# Antibody variants against a Thermoproteus PAE0736-like protein

The target was a PAE0736-like N-terminal domain-containing protein from Thermoproteus, possibly represented here by a single domain.

Target sequence: MAVILATTIGGKEAAIARDLCDCLYGQGDTAVVCEPISPGVFYAKFSDKSVLDRCLSMKYFKAMIKRVELYDGVSDSAPSQGYSRARRVGKYIFIKF

Starting antibody Fv: VH: QVQLVQSGAEVKKPGSSVKVSCKASGGPPGKFGISWVRQAPGQGLEWMGWISTLRGKTNYAQKFQGRVIITADESSNTAYMELNSLKSEDTAVYYCAKFSIGFVKKGGKTVFEQTLIWGQGTMVTVSS VL: DIVLTQTPLSLPVSLGDQASISCRSSQSLLHSNGNNYLHWYLQKPGQSPKLLIYKASNRASGVPDRFSGSGSGTDFTLKISRVEAEDLGVYFCSQSLTVKRITFGAGTKLELK

Predicted structure:
């Protein structure tokens, strides 16, 4: 599974995260996770990039989501090693190998 | 926050058809997968089929293949289930349902709870 | 299609009893992510079903801790440690290994003796 880190309008992150997972469910992605992190920020785990891109291309998400960054994983603790890039957002660390 | 509101009860004669609507509100239009499930009086739940409202792609239960048509109108955020060639055995409450996620605290951690959100049901009675 | 077989179909109890309901799947519901996509619902007369347990063992929000779910793969169990009057109704399991085709058990009616 892969992860995106997304930026929205502050205060809307929980609703937009739910709406994105509802869209991913609606396209048949069973194992999605969408979680708000902080004002204007959420992450999503997903199984299929083409399904994610189809959802993100909708006018609603284009209007509500300002930035999307792709990562290989997310952890709530510091990674031990074996990554090329890490970004901390709140209590979470987003990792690219 | 997504609500599913269904059309009202119907009384039908054998051999006719029924079309039940299910309007989704409280979310972005055209972004849902909608399942249709029926329940005959005193019986269990019977899945009939599913539609992706974004793509219009459908899956039908084999029992209903050829008699059920599930459609969606993305602009009105409404799904429809049409059941043809009605028989008395089709007397049931018909539900629409969608998967959704809510937030729950579990062991001090916020996690997503996966659930089906159900419409209120539509009673369809088939009698002469 | 994935077939879910519930036992028993009727479960007469006295208030305060422990109750146990089984759901067996014709195929494994264990996803490669380690989750079992088996859920439990309670339906009271005249109402839509309400979620009790999701992903085999997780209590839904607002569900009392007398409800617990267990099992993995093909065999799953719902337990009620002390049955209360509000627990009466029909319990059913459901699988969502793919959200495009879900199935349900036949249901178990929990009723007073």
């Amino acid at each position: 599974m892969a992860v995106i880190l997304a930026t929205t309008i502050g205060g809307k992150e929980a609703a937009i995260a739910r709406d994105l997972c509802d869209c991913l469910y609606g396209q048949g992605d069973t194992a999605v996770v969408c979680e708000p992190i902080s004002p204007g920020v959420f992450y999503a785990k997903f199984s299929d990039k083409s399904v994610l891109d189809r959802c993100l291309s909708m006018k609603y998400f284009k209007a509500m989501i300002k930035r999307v960054e792709l990562y290989d994983g997310v952890s709530d603790s510091a990674p031990s090693q074996g990554y090329s890039r890490a970004r901390r957002v709140g209590k979470y660390i987003f990792i690219k190998f | 926050q997504v609500q599913l509101v269904q059309s009202g009860a119907e009384v039908k004669k054998p051999g006719s058809s029924v079309k039940v609507s299910c309007k989704a509100s409280g979310g972005p239009p055209g972004k849902f997968g909608i399942s249709w499930v029926r329940q005959a009086p005193g019986q269990g739940l019977e899945w009939m089929g599913w539609i992706s409202t974004l793509r219009g792609k459908t899956n039908y239960a084999q029992k209903f293949q050829g008699r059920v048509i599930i459609t969606a109108d993305e602009s009105s955020n409404t799904a429809y289930m049409e059941l043809n060639s009605l028989k008395s055995e089709d007397t049931a409450v018909y539900y629409c349902a969608k998967f959704s996620i809510g937030f729950v605290k579990k062991g001090g951690k916020t996690v997503f709870e996966q659930t089906l959100i159900w419409g209120q049901g539509t009673m369809v009675t088939v009698s002469s | 299609d994935i077939v879910l077989t519930q036992t028993p179909l009727s479960l007469p109890v006295s208030l305060g009893d422990q109750a146990s309901i089984s759901c067996r799947s014709s195929q494994s519901l264990l996803h490669s992510n380690g989750n079992n996509y088996l859920h439990w619902y309670l339906q009271k007369p005249g109402q839509s079903p309400k979620l009790l347990i999701y992903k085999a063992s997780n209590r839904a929000s607002g569900v009392p801790d007398r409800f617990s779910g267990s099992g993995s793969g093909t065999d799953f169990t719902l337990k009620i440690s002390r049955v209360e009057a509000e627990d009466l109704g029909v319990y059913f399991c459901s699988q969502s290994l793919t959200v495009k085709r879900i199935t349900f058990g036949a249901g178990t009616k929990l009723e007073l003796k």

The site ran from a target helix carrying Arg18, Asp22 and Tyr25, through a loop around Thr30, to a strand at Cys34 to Pro36, with Arg54 and Met58 also contributing. Numbering is sequential along each chain and follows no antibody scheme.

All structures and binding changes came from a computational model of the interface, and none was measured. Each variant was compared with its parent, the best design up to that point.

## Heavy p.Ser100Ile

Computed binding went down with p.Ser100Ile in CDR-H3. The serine had hydrogen-bonded to target Asp22, which isoleucine's side chain cannot do. That loss was a plausible cause, but the variant could not be placed reliably on the target. The parent was kept.

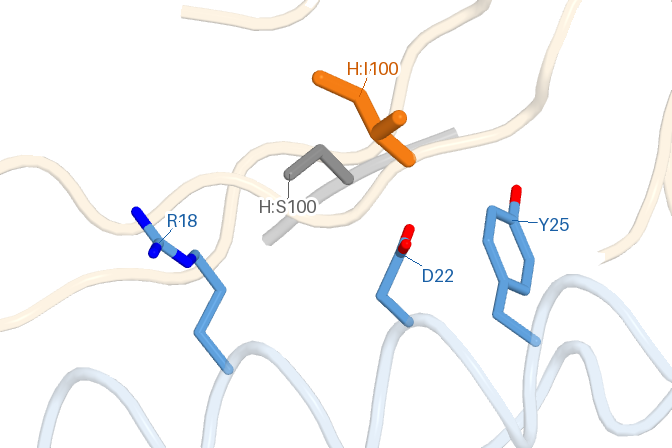
Heavy p.Ser100Ile by target Arg18, Asp22 and Tyr25, with the old side chain gray, the new one orange and target residues blue. In every panel, a dashed line is a polar contact in that particular model; the text goes by what most predictions agree on, which may be fewer bonds.

## Heavy p.Pro28Lys/p.Leu54Gln

This pair was predicted to be damaging and was dropped. Heavy Pro28 in CDR-H1 had rested against target Asp19 and Tyr60, and heavy Leu54 in CDR-H2 against target Gln27 and Arg54. Both nonpolar surfaces became flexible and polar, but with no dependable model of the complex, neither mutation could be singled out.

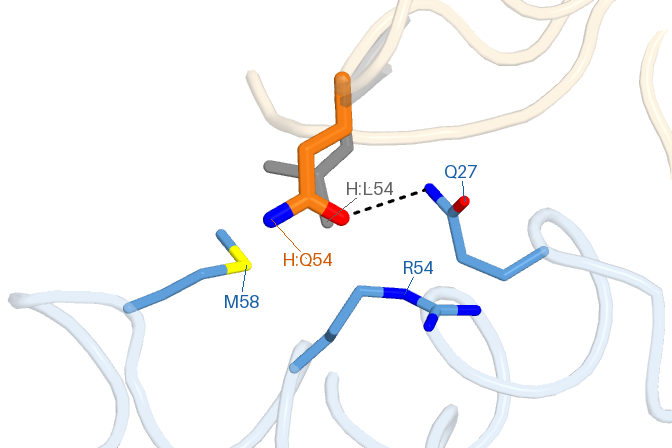
Heavy p.Leu54Gln near target Gln27, Arg54 and Met58.

## Heavy p.Gln114Arg

The CDR-H3 mutation p.Gln114Arg was predicted to bind far worse. Glutamine had lain against target Tyr25. A longer, charged side chain may not have fitted there, although the variant's binding geometry was too uncertain to tell. Glutamine stayed.

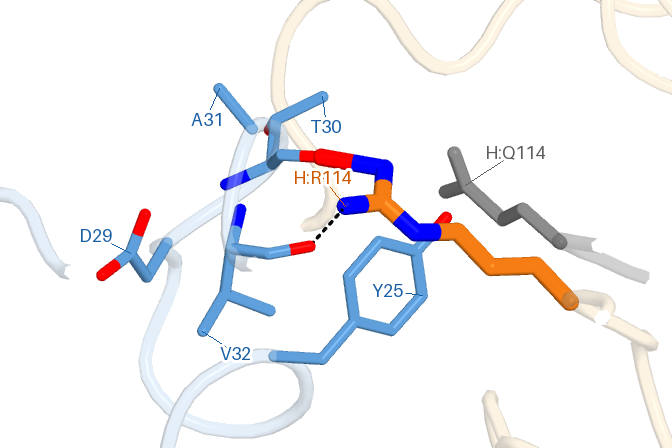
Heavy p.Gln114Arg with target Tyr25 and Asp29 to Val32.

## Heavy p.Gly33Leu

The predicted effect of p.Gly33Leu in CDR-H1 was negative, and it was discarded. Glycine had only grazed target Gly26. A branched hydrophobic group may have been ill suited to that stretch of backbone, but no trustworthy arrangement emerged to check this.

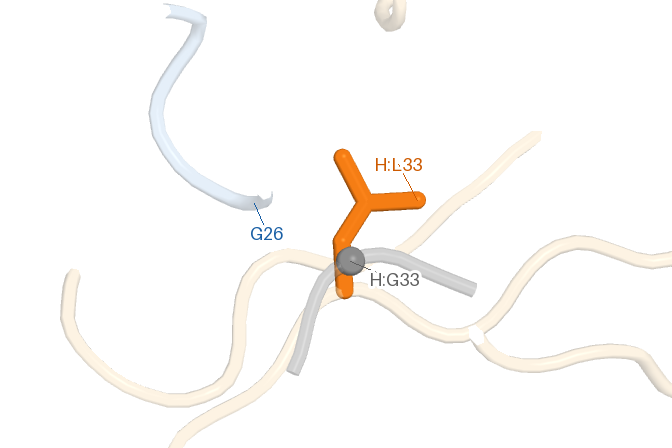
Heavy p.Gly33Leu opposite target Gly26.

## Light p.Thr98Ile

In CDR-L3, p.Thr98Ile was predicted to be tolerated, with no real gain. Threonine had brushed target Thr30, and isoleucine made no consistent contact, suggesting a peripheral position. The parent was unchanged.

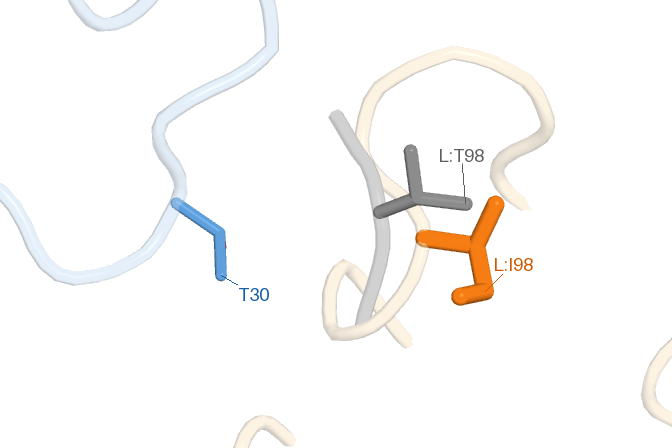
Light p.Thr98Ile near target Thr30.

## Heavy p.Phe32Tyr/p.Phe99His

Computed binding went up sharply with this pair, which became the parent. In CDR-H1, heavy Tyr32 kept phenylalanine's faint contact with target Gly26 and also skimmed target Gln27. In CDR-H3, heavy His99 sat against target Tyr25, as phenylalanine had. Both mutations added polarity while keeping a ring, but the small contact changes explained neither the size of the gain nor its source.

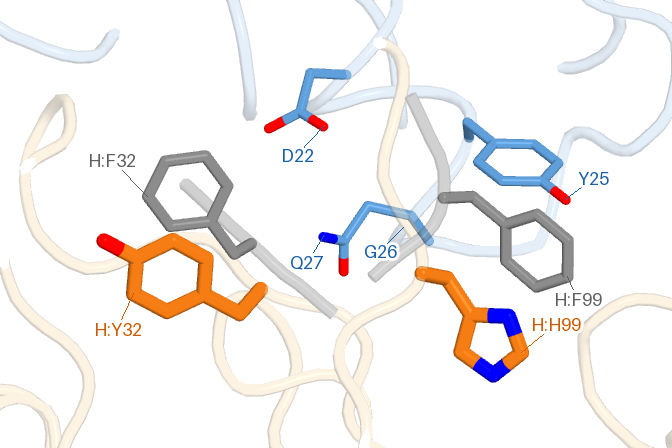
Heavy p.Phe32Tyr/p.Phe99His with target Asp22, Tyr25, Gly26 and Gln27.

## Heavy p.Phe103Ile / light p.Ser96Arg

Together these were predicted to be advantageous, and both were carried forward. Heavy Ile103 in CDR-H3 preserved phenylalanine's contact with target Arg18. Light Arg96 in CDR-L3, like serine, only grazed target Tyr25 and Thr30.

The new contacts lay elsewhere. Heavy Trp50 hydrogen-bonded to the target Gly26 backbone, heavy Ile101 met target Arg18, and heavy Phe112 reached target Pro36. The pair may have helped the loops settle more closely.

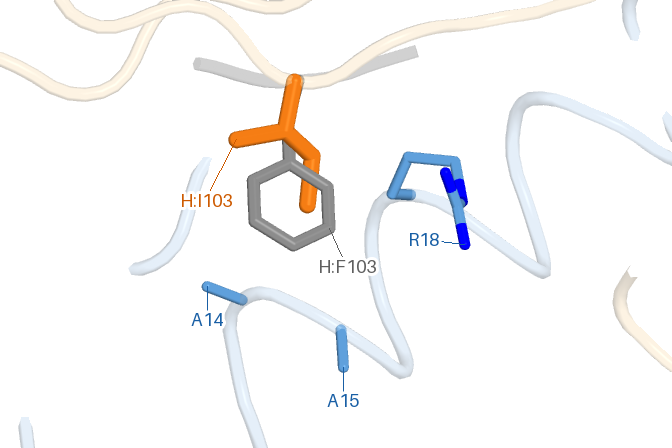
Heavy p.Phe103Ile beside target Ala14, Ala15 and Arg18.

## Heavy p.Thr115Tyr / light p.Lys100Tyr

The double tyrosine variant was predicted to bind worse and was set aside. Heavy position 115 in CDR-H3 lost its marginal contact with target Tyr25. In CDR-L3, light Lys100 had leaned on target Gly28, which tyrosine scarcely reached. Neither ring appeared to find a useful surface.

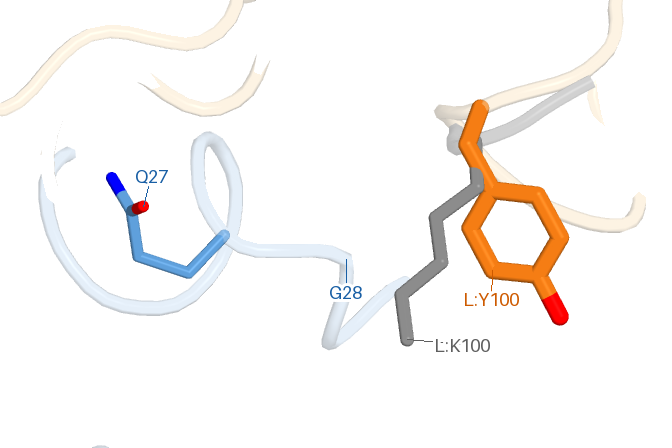
Light p.Lys100Tyr near target Gln27 and Gly28.

## Heavy p.Ile101Phe/p.Phe112Arg

These CDR-H3 mutations had a strongly negative predicted effect and were not kept. Heavy Ile101 had covered target Arg18, Cys21, Asp22 and Tyr25, with backbone hydrogen bonds to Arg18 and Asp22. Phenylalanine reached target Val32 but lost Arg18 entirely.

Heavy Phe112 had spanned target Ala17, Arg18, Cys34 and Pro36, whereas arginine formed a salt bridge with target Glu35 instead. An exposed ion pair probably could not repay the lost packing, though either mutation may have contributed.

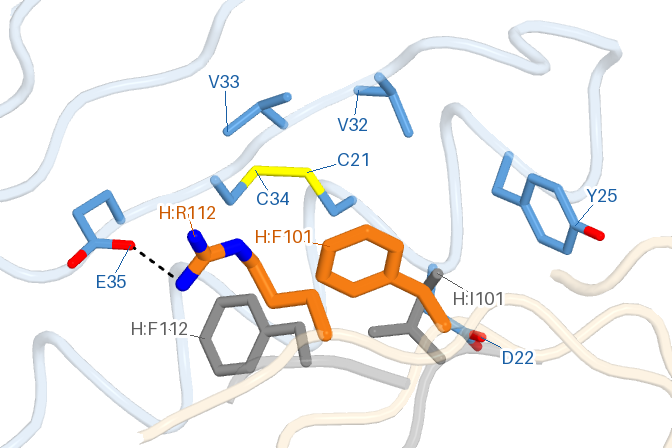
Heavy p.Ile101Phe/p.Phe112Arg with target Cys21, Asp22, Tyr25 and Val32 to Glu35.

## Heavy p.Gly33Asn/p.Phe112Trp

Computed binding fell steeply with this combination, so the parent stood. Heavy Asn33 sat closer against target Gly26 than glycine had, but heavy Trp112 retained only target Cys34 from phenylalanine's patch. Heavy Trp50 lost its hold on target Gly26 and Gln27, and heavy Ile101 its packing against target Arg18. The larger ring may have unseated the loop, but its effect was not isolated.

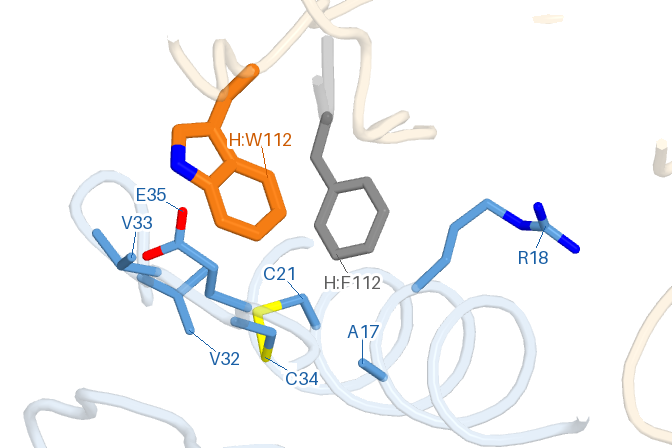
Heavy p.Phe112Trp among target Ala17, Arg18, Cys21 and Val32 to Glu35.

## Heavy p.Ser100Lys / light p.Thr98Arg

This variant was predicted to be severely damaging and was dropped. Despite its complementary charge, heavy Lys100 made only glancing contact with target Asp22, where serine had hydrogen-bonded. Light Arg98 stayed marginal at target Thr30. The heavy Trp50 bond to target Gly26 and heavy Ile101 packing against target Arg18 also disappeared. Along with the isoleucine result, this suggested that heavy position 100 needed a small hydrogen-bond donor.

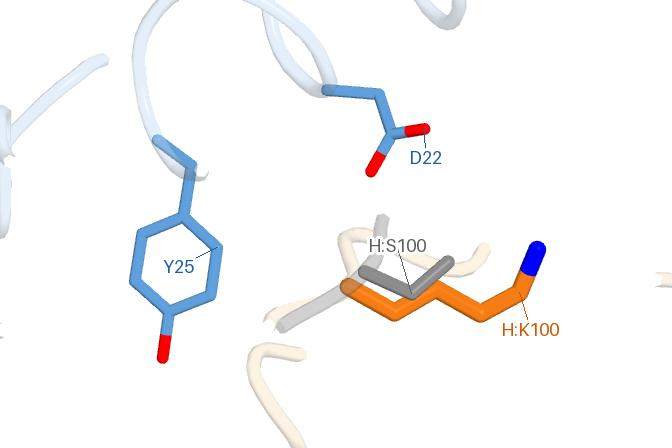
Heavy p.Ser100Lys by target Asp22 and Tyr25.

## Light p.Leu97Asn

Computed binding was essentially unchanged by p.Leu97Asn in CDR-L3, and it was not adopted. Leucine's backbone hydrogen bond to target Thr30 was lost, and asparagine found no lasting partner. Light Tyr37 gained contact with target Ala31, perhaps compensating.

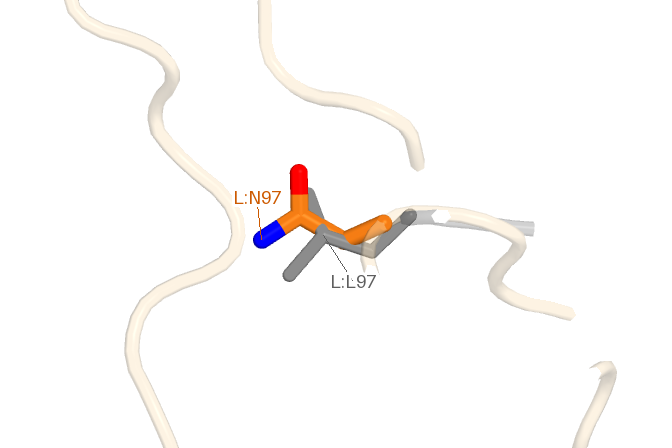
Light p.Leu97Asn, with no target residue near enough to draw.

## Heavy p.Gly33Asp

The mutation p.Gly33Asp was predicted to bind better and entered the parent. Aspartate settled against target Gly26, which glycine had only brushed. Light Arg96 now hydrogen-bonded to the target Tyr25 backbone, and heavy Arg55 lay against target Gln27, no longer close to the like charge of target Arg54. Light Tyr37 gained target Ala31, while light Val99 lost target Tyr25 and Gly28.

Filling space seemed an insufficient explanation, since leucine had fared worse here, as had the pair containing asparagine. The negative charge may have helped organize nearby arginines.

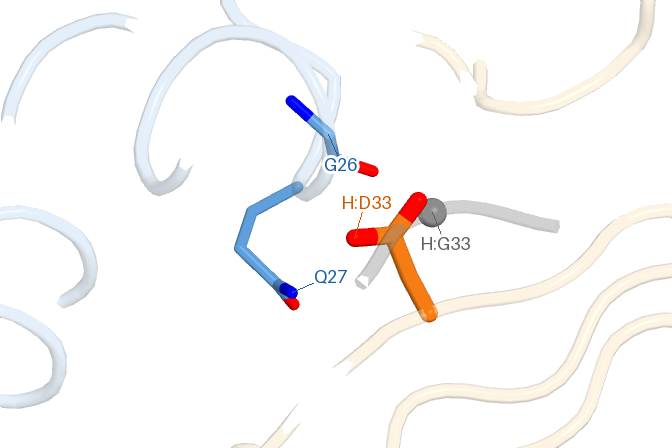
Heavy p.Gly33Asp facing target Gly26 and Gln27.

## Heavy p.Arg55Leu / light p.Arg96Ser

The predicted effect of this pair was neutral, and the parent was retained. Heavy Leu55 in CDR-H2 kept the contact with target Gln27. Light Ser96 kept a backbone hydrogen bond to target Thr30 but lost arginine's interactions with target Tyr25 and Gly28. A new bond from heavy Asp33 to target Gln27, and light Val99 returning to target Tyr25, may have offset this, although heavy Lys109 also approached the like-charged target Lys91.

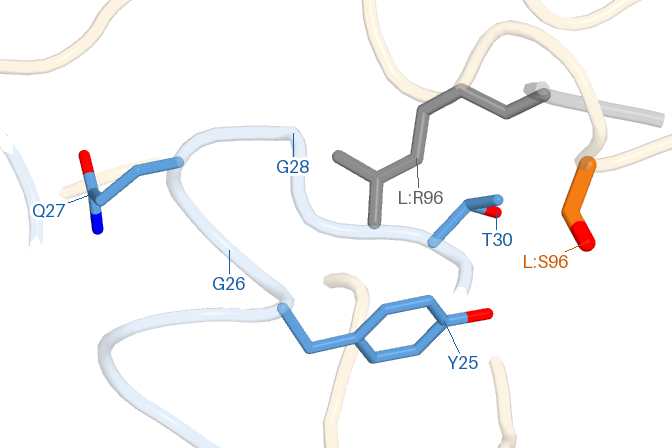
Light p.Arg96Ser with target Tyr25 to Gly28 and Thr30.

## Light p.Arg96Ser/p.Leu97Met

Computed binding went down for this CDR-L3 pair, which was discarded. Light Ser96 only skimmed target Tyr25 and Thr30, giving up arginine's hydrogen bonds and packing. Light Met97 made a backbone hydrogen bond to target Thr30, which leucine had only grazed in this parent. That bond and others, from light Tyr37 to target Thr30 and heavy Gln1 to target Arg18, apparently did not cover the loss.

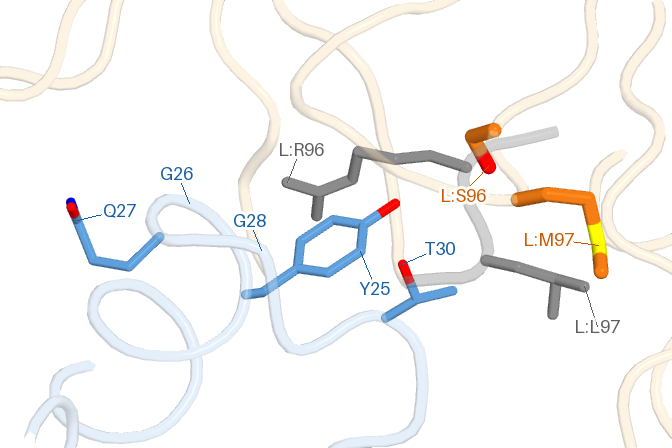
Light p.Arg96Ser/p.Leu97Met with target Tyr25 to Gly28 and Thr30.

## Heavy p.Arg55Leu

Alone, p.Arg55Leu was predicted to be tolerated without advantage, so arginine stayed. Leucine preserved the contact with target Gln27 and added target Arg54, while heavy Asp33 hydrogen-bonded to target Gln27. A positive charge at this position seemed dispensable.

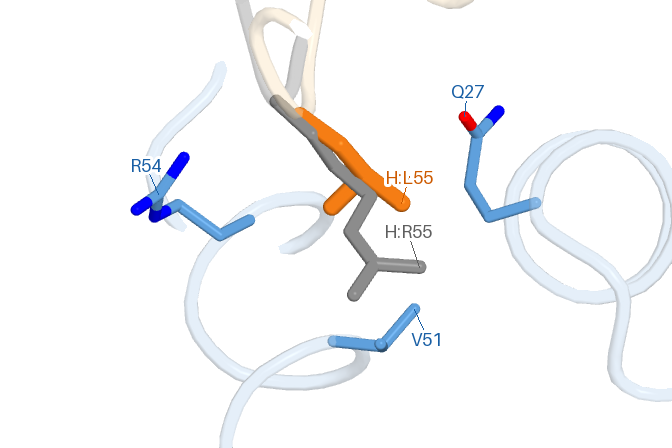
Heavy p.Arg55Leu near target Gln27, Val51 and Arg54.

## Light p.Arg96Ser

By itself, p.Arg96Ser was predicted to bind far worse and was rejected. Serine kept the backbone bond to target Thr30, but lost the hydrogen bond to the target Tyr25 backbone and the packing against target Tyr25 and Gly28. Heavy Lys109 again neared target Lys91. Arginine's reach therefore appeared important in this parent. The contacts did not clearly explain why the same reversion had been neutral alongside heavy p.Arg55Leu.

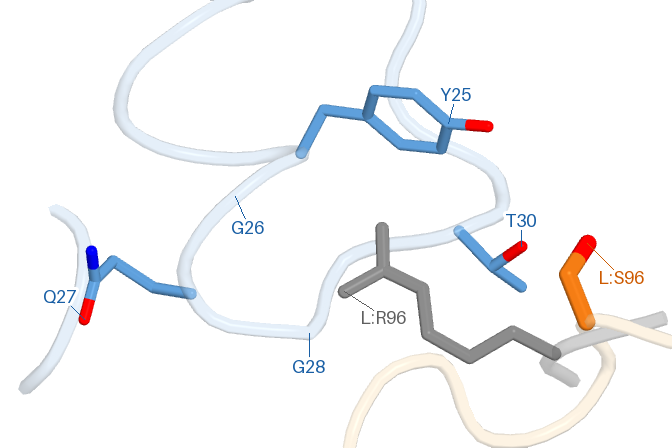
Light p.Arg96Ser beside target Tyr25 to Gly28 and Thr30.

## The resulting design

The best design carried heavy p.Phe32Tyr/p.Gly33Asp/p.Phe99His/p.Phe103Ile and light p.Ser96Arg. It was predicted to bind far better than the start, with a confidently modelled interface.

Final Fv: VH: QVQLVQSGAEVKKPGSSVKVSCKASGGPPGKYDISWVRQAPGQGLEWMGWISTLRGKTNYAQKFQGRVIITADESSNTAYMELNSLKSEDTAVYYCAKHSIGIVKKGGKTVFEQTLIWGQGTMVTVSS VL: DIVLTQTPLSLPVSLGDQASISCRSSQSLLHSNGNNYLHWYLQKPGQSPKLLIYKASNRASGVPDRFSGSGSGTDFTLKISRVEAEDLGVYFCSQRLTVKRITFGAGTKLELK

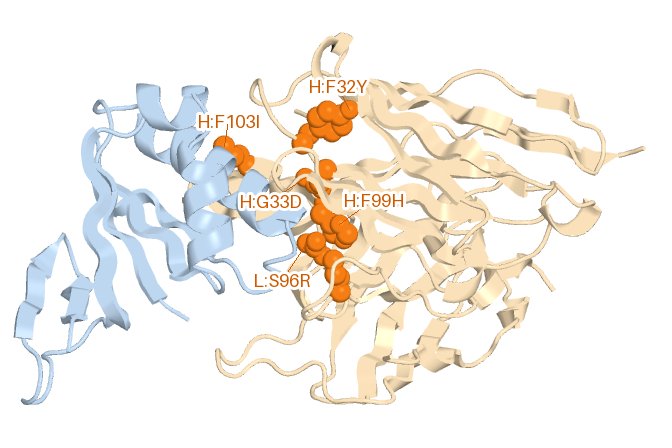
The final complex, with the target pale blue, the binder pale orange and side chains that differ from the start as orange spheres.

## What the predictions favor

Along the target helix, the predictions favored heavy Lys98 and the small hydroxyl of heavy Ser100 at target Asp22. They also favored nonpolar heavy Ile101 against the helix, with heavy Phe112 bridging to the strand. Around target Tyr25 and Gly26, the preference was for polar groups: heavy Gln114, an aspartate at heavy 33 and a long hydrogen-bonding arginine at light 96, with heavy Trp50 also bonding to the target backbone. Heavy Tyr32 and His99 were supported only as a pair, and heavy Ile103 only together with light Arg96.

Heavy 55 and light 97 and 98 accepted some substitution. The predictions argued against larger side chains at heavy 100 and 114, leucine at heavy 33, and jointly making heavy 28 and 54 polar. Both variants that replaced heavy Phe112 fared far worse, though each carried another mutation. Opposite charge alone was a poor guide, as variants placing lysine by target Asp22 or arginine by target Glu35 lost close contacts and computed binding.